The target was a DUF222 domain-containing protein from Pseudonocardiaceae. Its site was a mostly helical surface where aromatic and leucine side chains lay among charged residues, many of them arginines.

Target sequence: MSWEDFYRRRDALDAAVTAACARSDARLPAVAEDPLAGSSMGTEDLISTEGIAAALHYRWMLLLTSRVDLALLEAERTRGDRVEAVTSAWHRTAETEPALRRVLDANPVPEASLAREHRMLALAAGLAEDGDSEDDVDRIGATFLGLVRSAPKPATRRSPLSGLLRKLALTA

Starting minibinder, 74 residues: MKIEELFEFMSNRIEEEIDDEDELEVFRKRVEEVKEEIKNIDDDEKKLEIILEFFSALYPNVAEIFEEAEKKLE

A model of the two together, with the target as the first chain:
């Protein structure tokens, strides 16, 4: 693989997100004749919306896993709740990557990709263990993610009123 | 160039850019997890794709680090 191949792949993924977000429905374009199709190796899986969605979800997983790990270190130090830490990390990742999350929400993601997310979340939250069956871990993770996505964002330490009071104090 | 040597060089180089102790600990853990992920993959091109996507998600200047690795590992 050359540098050209790697950057071409990264640029293709960035372009796909940009193009989808320009649409009101955030759908990935149908890609039977993608200009990148049949190009160098690194982009062969990017000739279909399913392949693009899988690649975007992998990028999401790289970002999410790092935030989850950071949140779990903090929870360990403060003896905080692992479920709350993982839930917060998921929402913070979505807040920092809104275009990526919007595209992933609007497009089918292959079940194998989703299973990776389900497993990571279930294990990270302490809801499953490595010895549990794959089907059980996937079910637990899918249920947990569904709850995470339907729950209100965790409250920050600062409320809207607290922020207002700070502003008034600074201007006094 | 061997994929494992490339991965190790780039990992060490990126660690030099990480100032925060928690971020460094997480990065090191993630590096070990990626090592395990590619361990069972026979296809070197697939390994390279995984490695480069991993670094590019976390560090914006992967090209410069990859070029350094190529020169060093020639």
């Amino acid at each position: 693989m050359s540098w050209e191949d790697f950057y071409r792949r990264r640029d293709a993924l960035d372009a796909a997100v940009t193009a989808a977000c320009a649409r009101s429905d955030a759908r990935l374009p149908a890609v039977a004749e993608d200009p990148l199709a049949g190009s160098s190796m690194g982009t062969e899986d990017l000739i279909s919306t399913e392949g693009i969605a899988a690649a975007l979800h992998y990028r999401w997983m790289l970002l999410l896993t790092s935030r989850v790990d950071l949140a779990l270190l903090e929870a360990e130090r403060t003896r905080g709740d692992r479920v709350e830490a993982v839930t917060s990390a998921w929402h913070r990742t979505a807040e920092t990557e809104p275009a990526l999350r919007r595209v992933l929400d609007a497009n089918p993601v292959p079940e194998a990709s989703l299973a990776r997310e389900h497993r990571m979340l279930a294990l990270a939250a302490g809801l499953a263990e490595d010895g549990d069956s794959e089907d059980d871990v996937d079910r637990i993770g899918a249920t947990f993610l569904g709850l995470v996505r339907s729950a209100p964002k965790p409250a920050t330490r600062r409320s809207p009123l607290s922020g207002l009071l700070r502003k008034l104090a600074l201007t006094a | 160039m061997k994929i494992e040597e490339l991965f190790e060089f780039m990992s060490n180089r990126i660690e030099e850019e990480i100032d925060d102790e928690d971020e460094l600990e997480v990065f090191r853990k993630r590096v070990e997890e990626v090592k395990e992920e590619i361990k069972n993959i026979d296809d070197d091109e697939k390994k390279l794709e995984i490695i480069l996507e991993f670094f590019s998600a976390l560090y914006p200047n992967v090209a410069e680090i990859f070029e350094e690795a190529e020169k060093k590992l020639e």

All structures and binding effects described here were predicted by computation, and none was measured. In the starting model, binder helix 2 ran along target T65, S66, D69, L70, L73 and R77. Helix 3 covered target M1, F6, R9, M41 and L62, and helix 4 sat against target W3. Each mutant was built on the best design so far, the baseline, and compared with it. Mutations always refer to the binder.

E32->K outperformed the starting design in silico and became the baseline. This helix 2 position had no lasting target contact with either side chain, but binder E37 gained a hydrogen bond to target Y58. The charge reversal may have acted indirectly, by easing repulsion within a glutamate-rich helix.

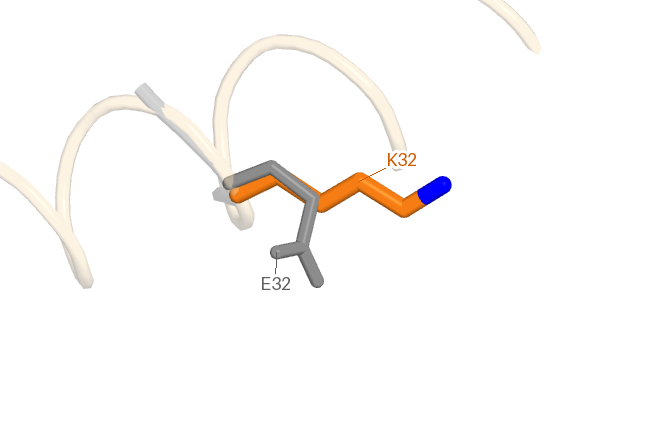
E32->K, with the old side chain gray and the new one orange; target residues, blue in close-ups, were too distant to draw here. Here and below, any dashes link polar atoms that lie close in one sampled model; only those that persist from model to model count as bonds in the text.

K32->E + E74->K scored below the baseline. Neither position engaged the target. Binder R30 gained a salt bridge to target D69, but the bond from binder E37 to target Y58 disappeared. That fitted a simple undoing of the previous gain, although the C-terminal lysine could also have contributed.

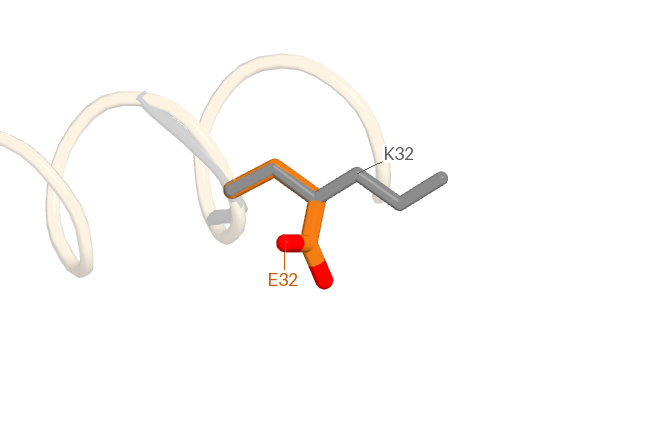
K32->E, with the old binder laid onto the new pose and no target residue in range.

With E25->K + E45->D + E49->V, predicted binding was much stronger, and all three were kept. In helix 3, binder E49 had formed a salt bridge with target R9 but had also sat near the like charge of target D45. Valine removed that repulsion and packed against target R9 and M41. The shorter acid at binder position 45 traded packing on target M1 and M41 for a hydrogen bond to target S40, while position 25 in helix 2 stayed on target L73. Charge relief was a plausible explanation, but no single mutation could be credited.

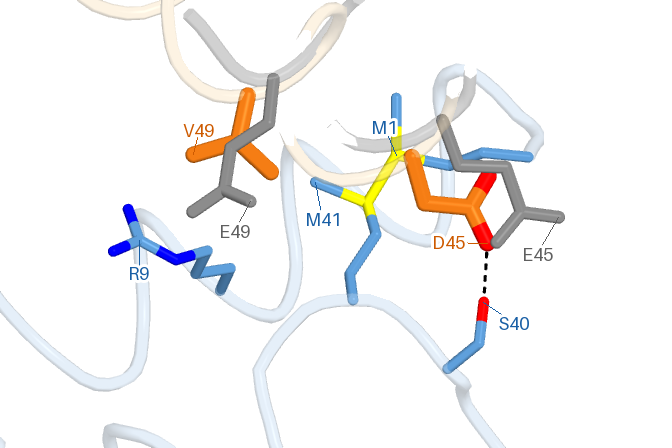
E49->V and E45->D beside target M1, R9, S40 and M41.

A57->V scored level with the baseline and was not kept. Alanine in helix 3 had touched target L62, and valine also reached target R59 and L63. Meanwhile binder V49 came away from target M41 and binder E53 from target F6, so gains and losses may have cancelled.

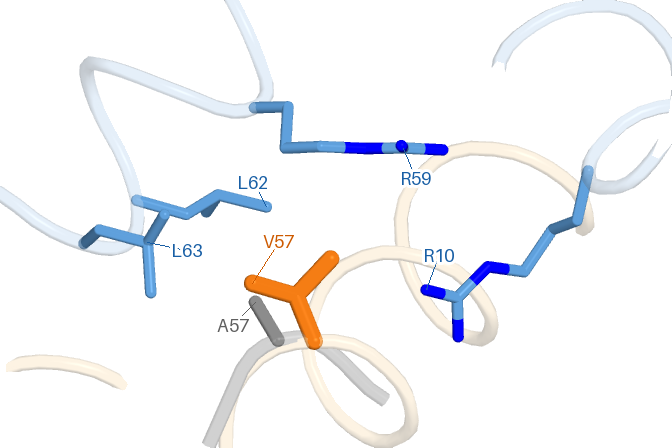
A57->V among target R10, R59, L62 and L63.

E74->S left predicted binding essentially unchanged, so the glutamate stayed. Neither side chain at the binder's C-terminus held a contact with the target.

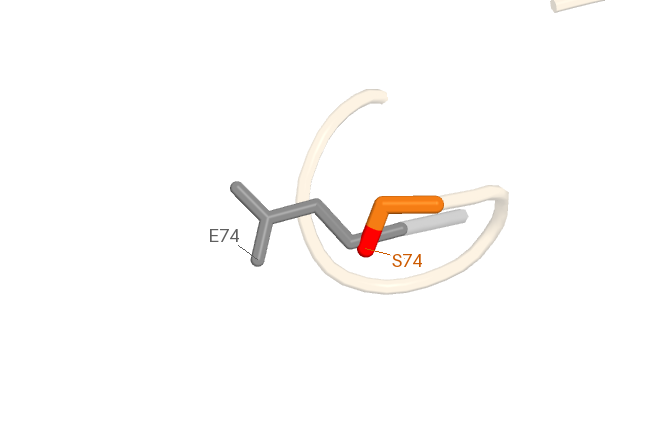
E74->S, with no target residue near enough to draw.

L58->N + F66->Y was favored by the calculation and became the baseline. The helix 3 leucine had only grazed target S66, whereas the asparagine amide hydrogen-bonded to the backbone of target L62. In helix 4, tyrosine kept the phenylalanine's packing on target W3. Binder D45 also gained a hydrogen bond to the target M1 backbone, and binder E53 a salt bridge to target R10. These polar links probably helped, though the two mutations were not separated.

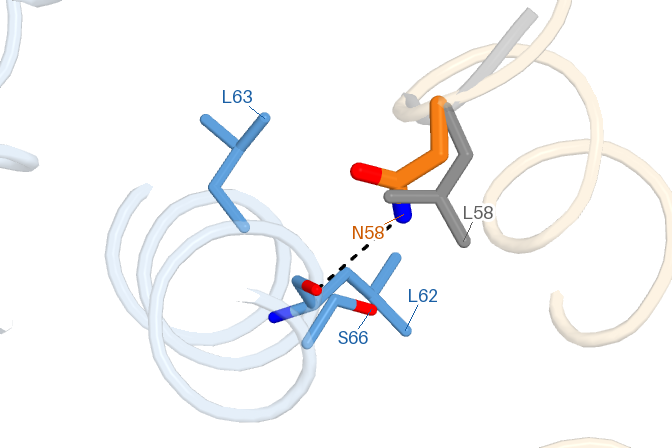
L58->N next to target L62, L63 and S66.

D45->V underperformed in silico. Valine still lay against target M41, but its side chain could not accept the hydrogen bond from the target M1 backbone, and binder E53 lost its bridge to target R10. This end of helix 3 seemed to benefit from a polar anchor.

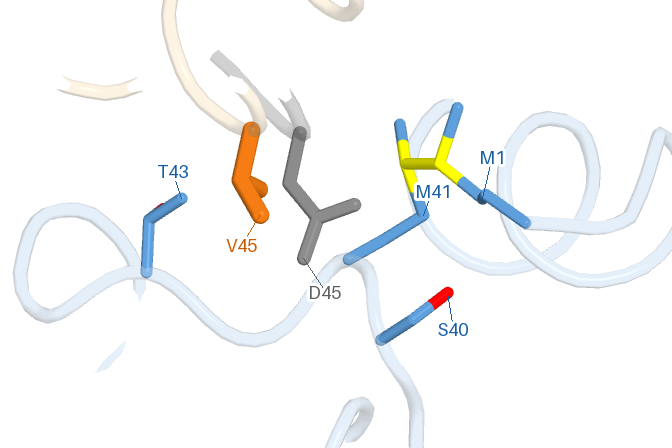
D45->V with target M1, S40, M41 and T43.

L52->K made predicted binding much weaker. The helix 3 leucine had rested on target W3 and F6. Lysine still touched both and even added hydrogen bonds to the backbone of target M1 and S2, while packing on target W3, R10 and Y58 was lost elsewhere in the binder. Placing a charge at this aromatic patch probably cost more than the new bonds returned.

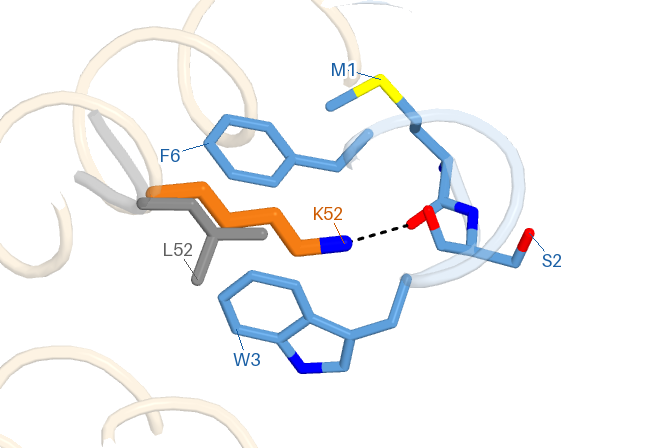
L52->K against target M1, S2, W3 and F6.

E37->I + V49->T scored far below the baseline. Binder E37 in helix 2 had packed on and hydrogen-bonded to target Y58 and formed a salt bridge with target R116. Isoleucine kept none of this. Threonine, similar to valine in shape but more polar, held on to target R9 and lost target M1. Either mutation, or both, could have caused the drop.

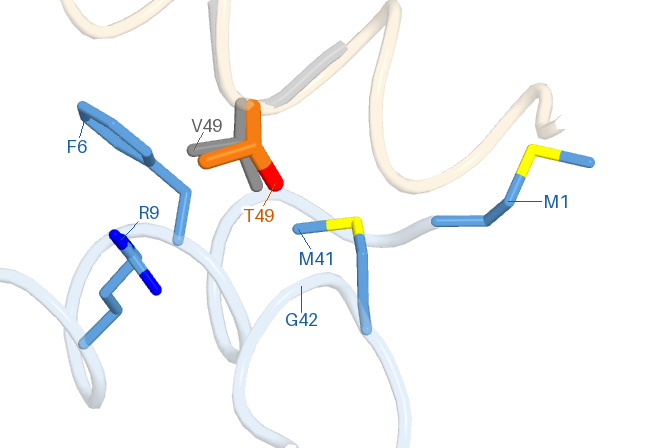
V49->T near target M1, F6, R9, M41 and G42.

The calculation was indifferent to L48->K, which was not carried forward. Like leucine, the lysine in helix 3 packed on target M1, and it added a hydrogen bond to that residue's backbone, while binder S56 slipped off target F6. The lysine's hydrocarbon stem was apparently an adequate substitute here.

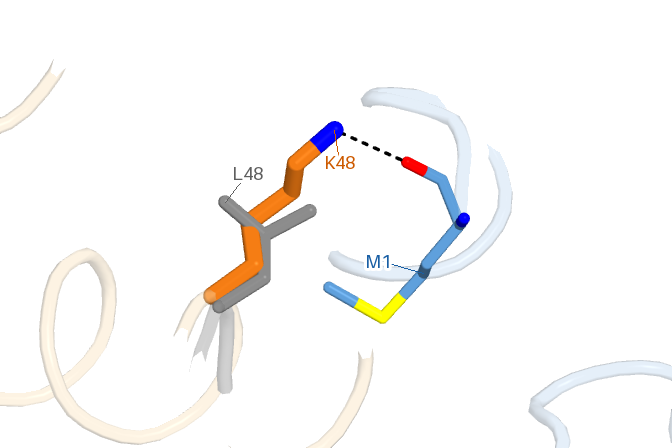
L48->K beside target M1.

L52->A was strongly disfavored by the calculation. Alanine remained in contact with target W3 and F6, but a methyl group offers much less surface than leucine, and binder D45 and V49 both lost their hold on target M1. Together with the lysine result, this suggested that position 52 needed both bulk and nonpolar character.

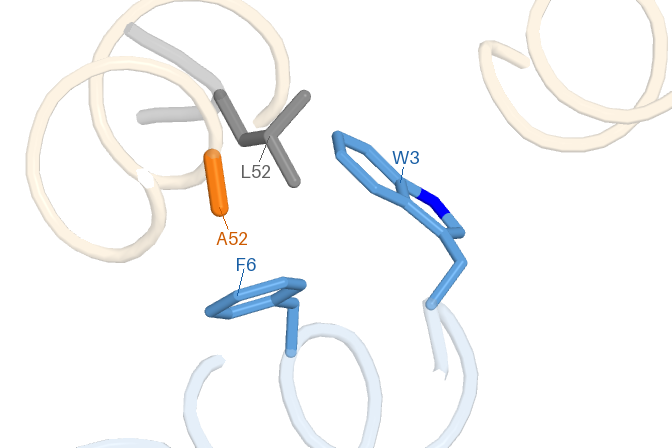
L52->A facing target W3 and F6.

R30->E + D45->P + L52->A underperformed by a wide margin in silico. The original residues had contacted target T65, M1, M41, W3 and F6, but the mutant could not be placed reliably, so its contacts could not be read. The alanine had already been costly alone, and the share of the other two mutations remained unknown.

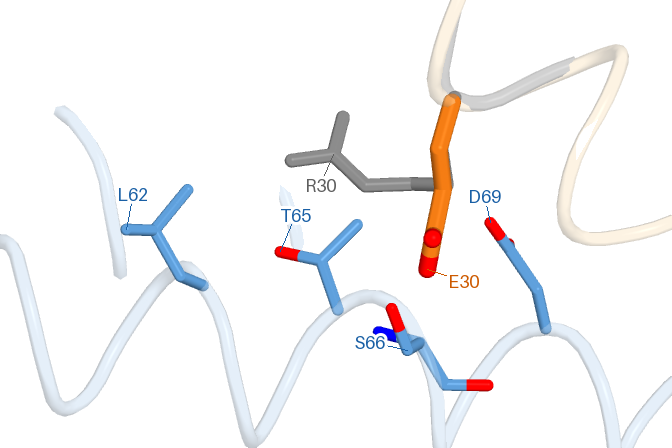
R30->E, with the mutant laid onto the earlier design's pose near target L62, T65, S66 and D69.

For Y66->I, predicted binding was weaker. Both side chains packed on target W3, but a branched aliphatic group may have matched the flat indole less well than a ring did. The interface also shifted: binder D45 lost its bond to target M1, and binder E53 exchanged target R10 for target R59 as a salt-bridge partner.

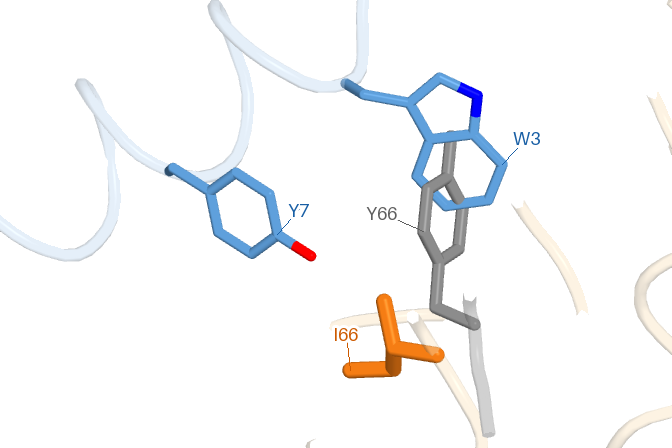
Y66->I by target W3 and Y7, with the old binder laid onto the new pose.

V49->H scored below the baseline. Valine had packed on target M1 and R9. Histidine left target M1, reached target F6 and M41, and hydrogen-bonded to target R9, while binder E53 lost its bridge to target R10. The larger polar ring may have disturbed its neighbors more than its extra contacts were worth.

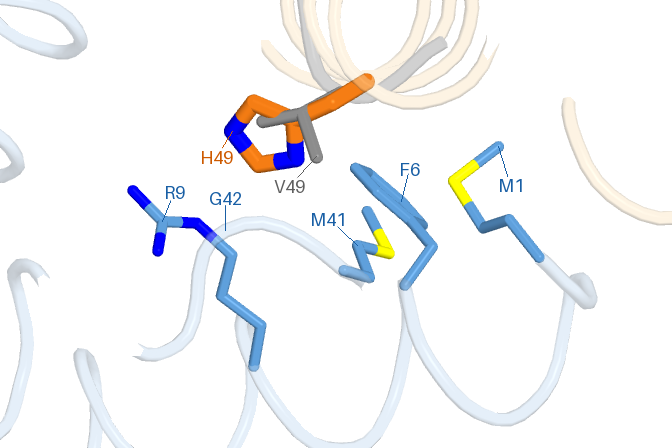
V49->H among target M1, F6, R9, M41 and G42.

R30->H + E53->Y was heavily disfavored by the calculation. Histidine in helix 2 kept the arginine's contact with target T65, added target S66 and hydrogen-bonded to target D69. Tyrosine in helix 3 spread across target F6, R9, R10, L13 and Y58, but gave up the glutamate's salt bridges to target R9 and R10. Binder E37 also lost its bond to target Y58. Lost charge pairing was a likely cause, although neither mutation was tested alone.

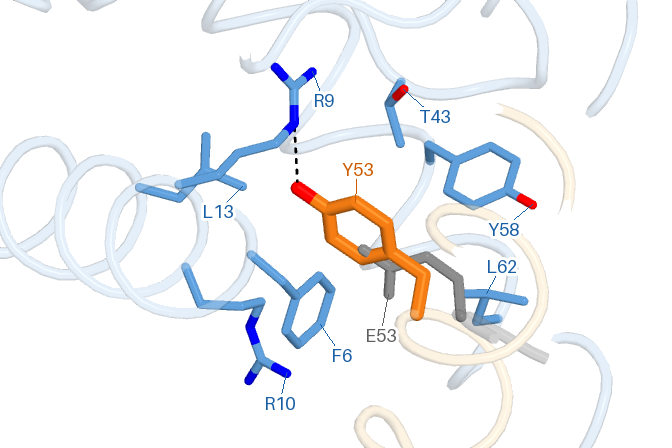
E53->Y with target F6, R9, R10, L13, Y58 and L62.

N58->I + Y66->F + E74->K underperformed in silico. Isoleucine lost the asparagine's bond to the target L62 backbone and only brushed target S66. Phenylalanine stayed on target W3, and position 74 remained out of contact. The result resembled a reversal of the earlier gain at binder positions 58 and 66, with the missing backbone bond a reasonable but unproven explanation.

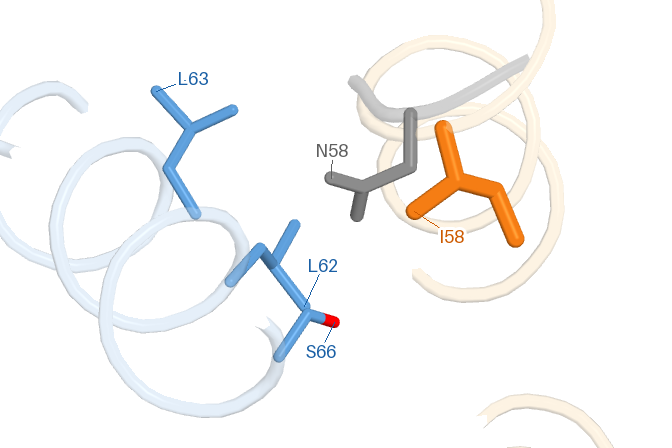
N58->I next to target L62, L63 and S66.

The best design overall carried E25->K + E32->K + E45->D + E49->V + L58->N + F66->Y, and its predicted binding was much stronger than that of the start.

Final sequence: MKIEELFEFMSNRIEEEIDDEDELKVFRKRVKEVKEEIKNIDDDDKKLVIILEFFSANYPNVAEIYEEAEKKLE

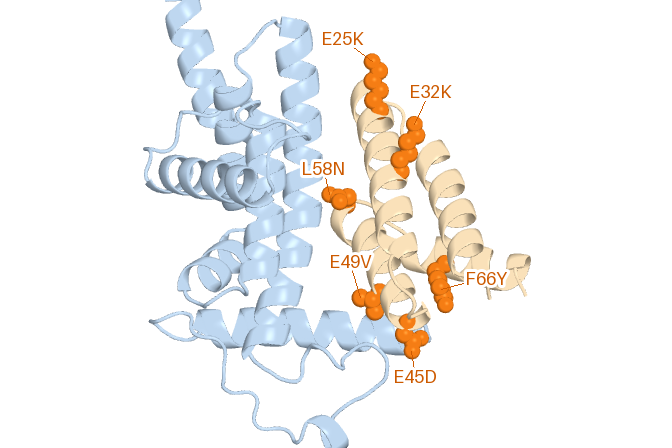
The whole final complex, with the target pale blue, the binder pale orange and the side chains that differ from the start as orange spheres.

For this target, the predictions favored a nonpolar center on helices 3 and 4: a bulky L52 against target W3 and F6, a compact V49 by target M1 and R9, and an aromatic residue at binder position 66 on target W3. Around it, the favored designs had specific polar partners. Binder D45 and N58 bonded to the backbone of target M1 and L62 respectively, binder E53 paired with target R9 and R10, and binder E37 engaged target Y58 and R116. The evidence for binder positions 37, 53 and 58 came only from combined mutations. Away from the contact surface, lysine was preferred to glutamate at binder position 32.

The calculations argued against charging or shrinking binder position 52, placing a large polar residue at 49, removing the ring at 66, or replacing the polar anchors with hydrophobic side chains. Extra contacts alone did not reliably improve predicted binding, especially when they came at the expense of existing hydrogen bonds and salt bridges.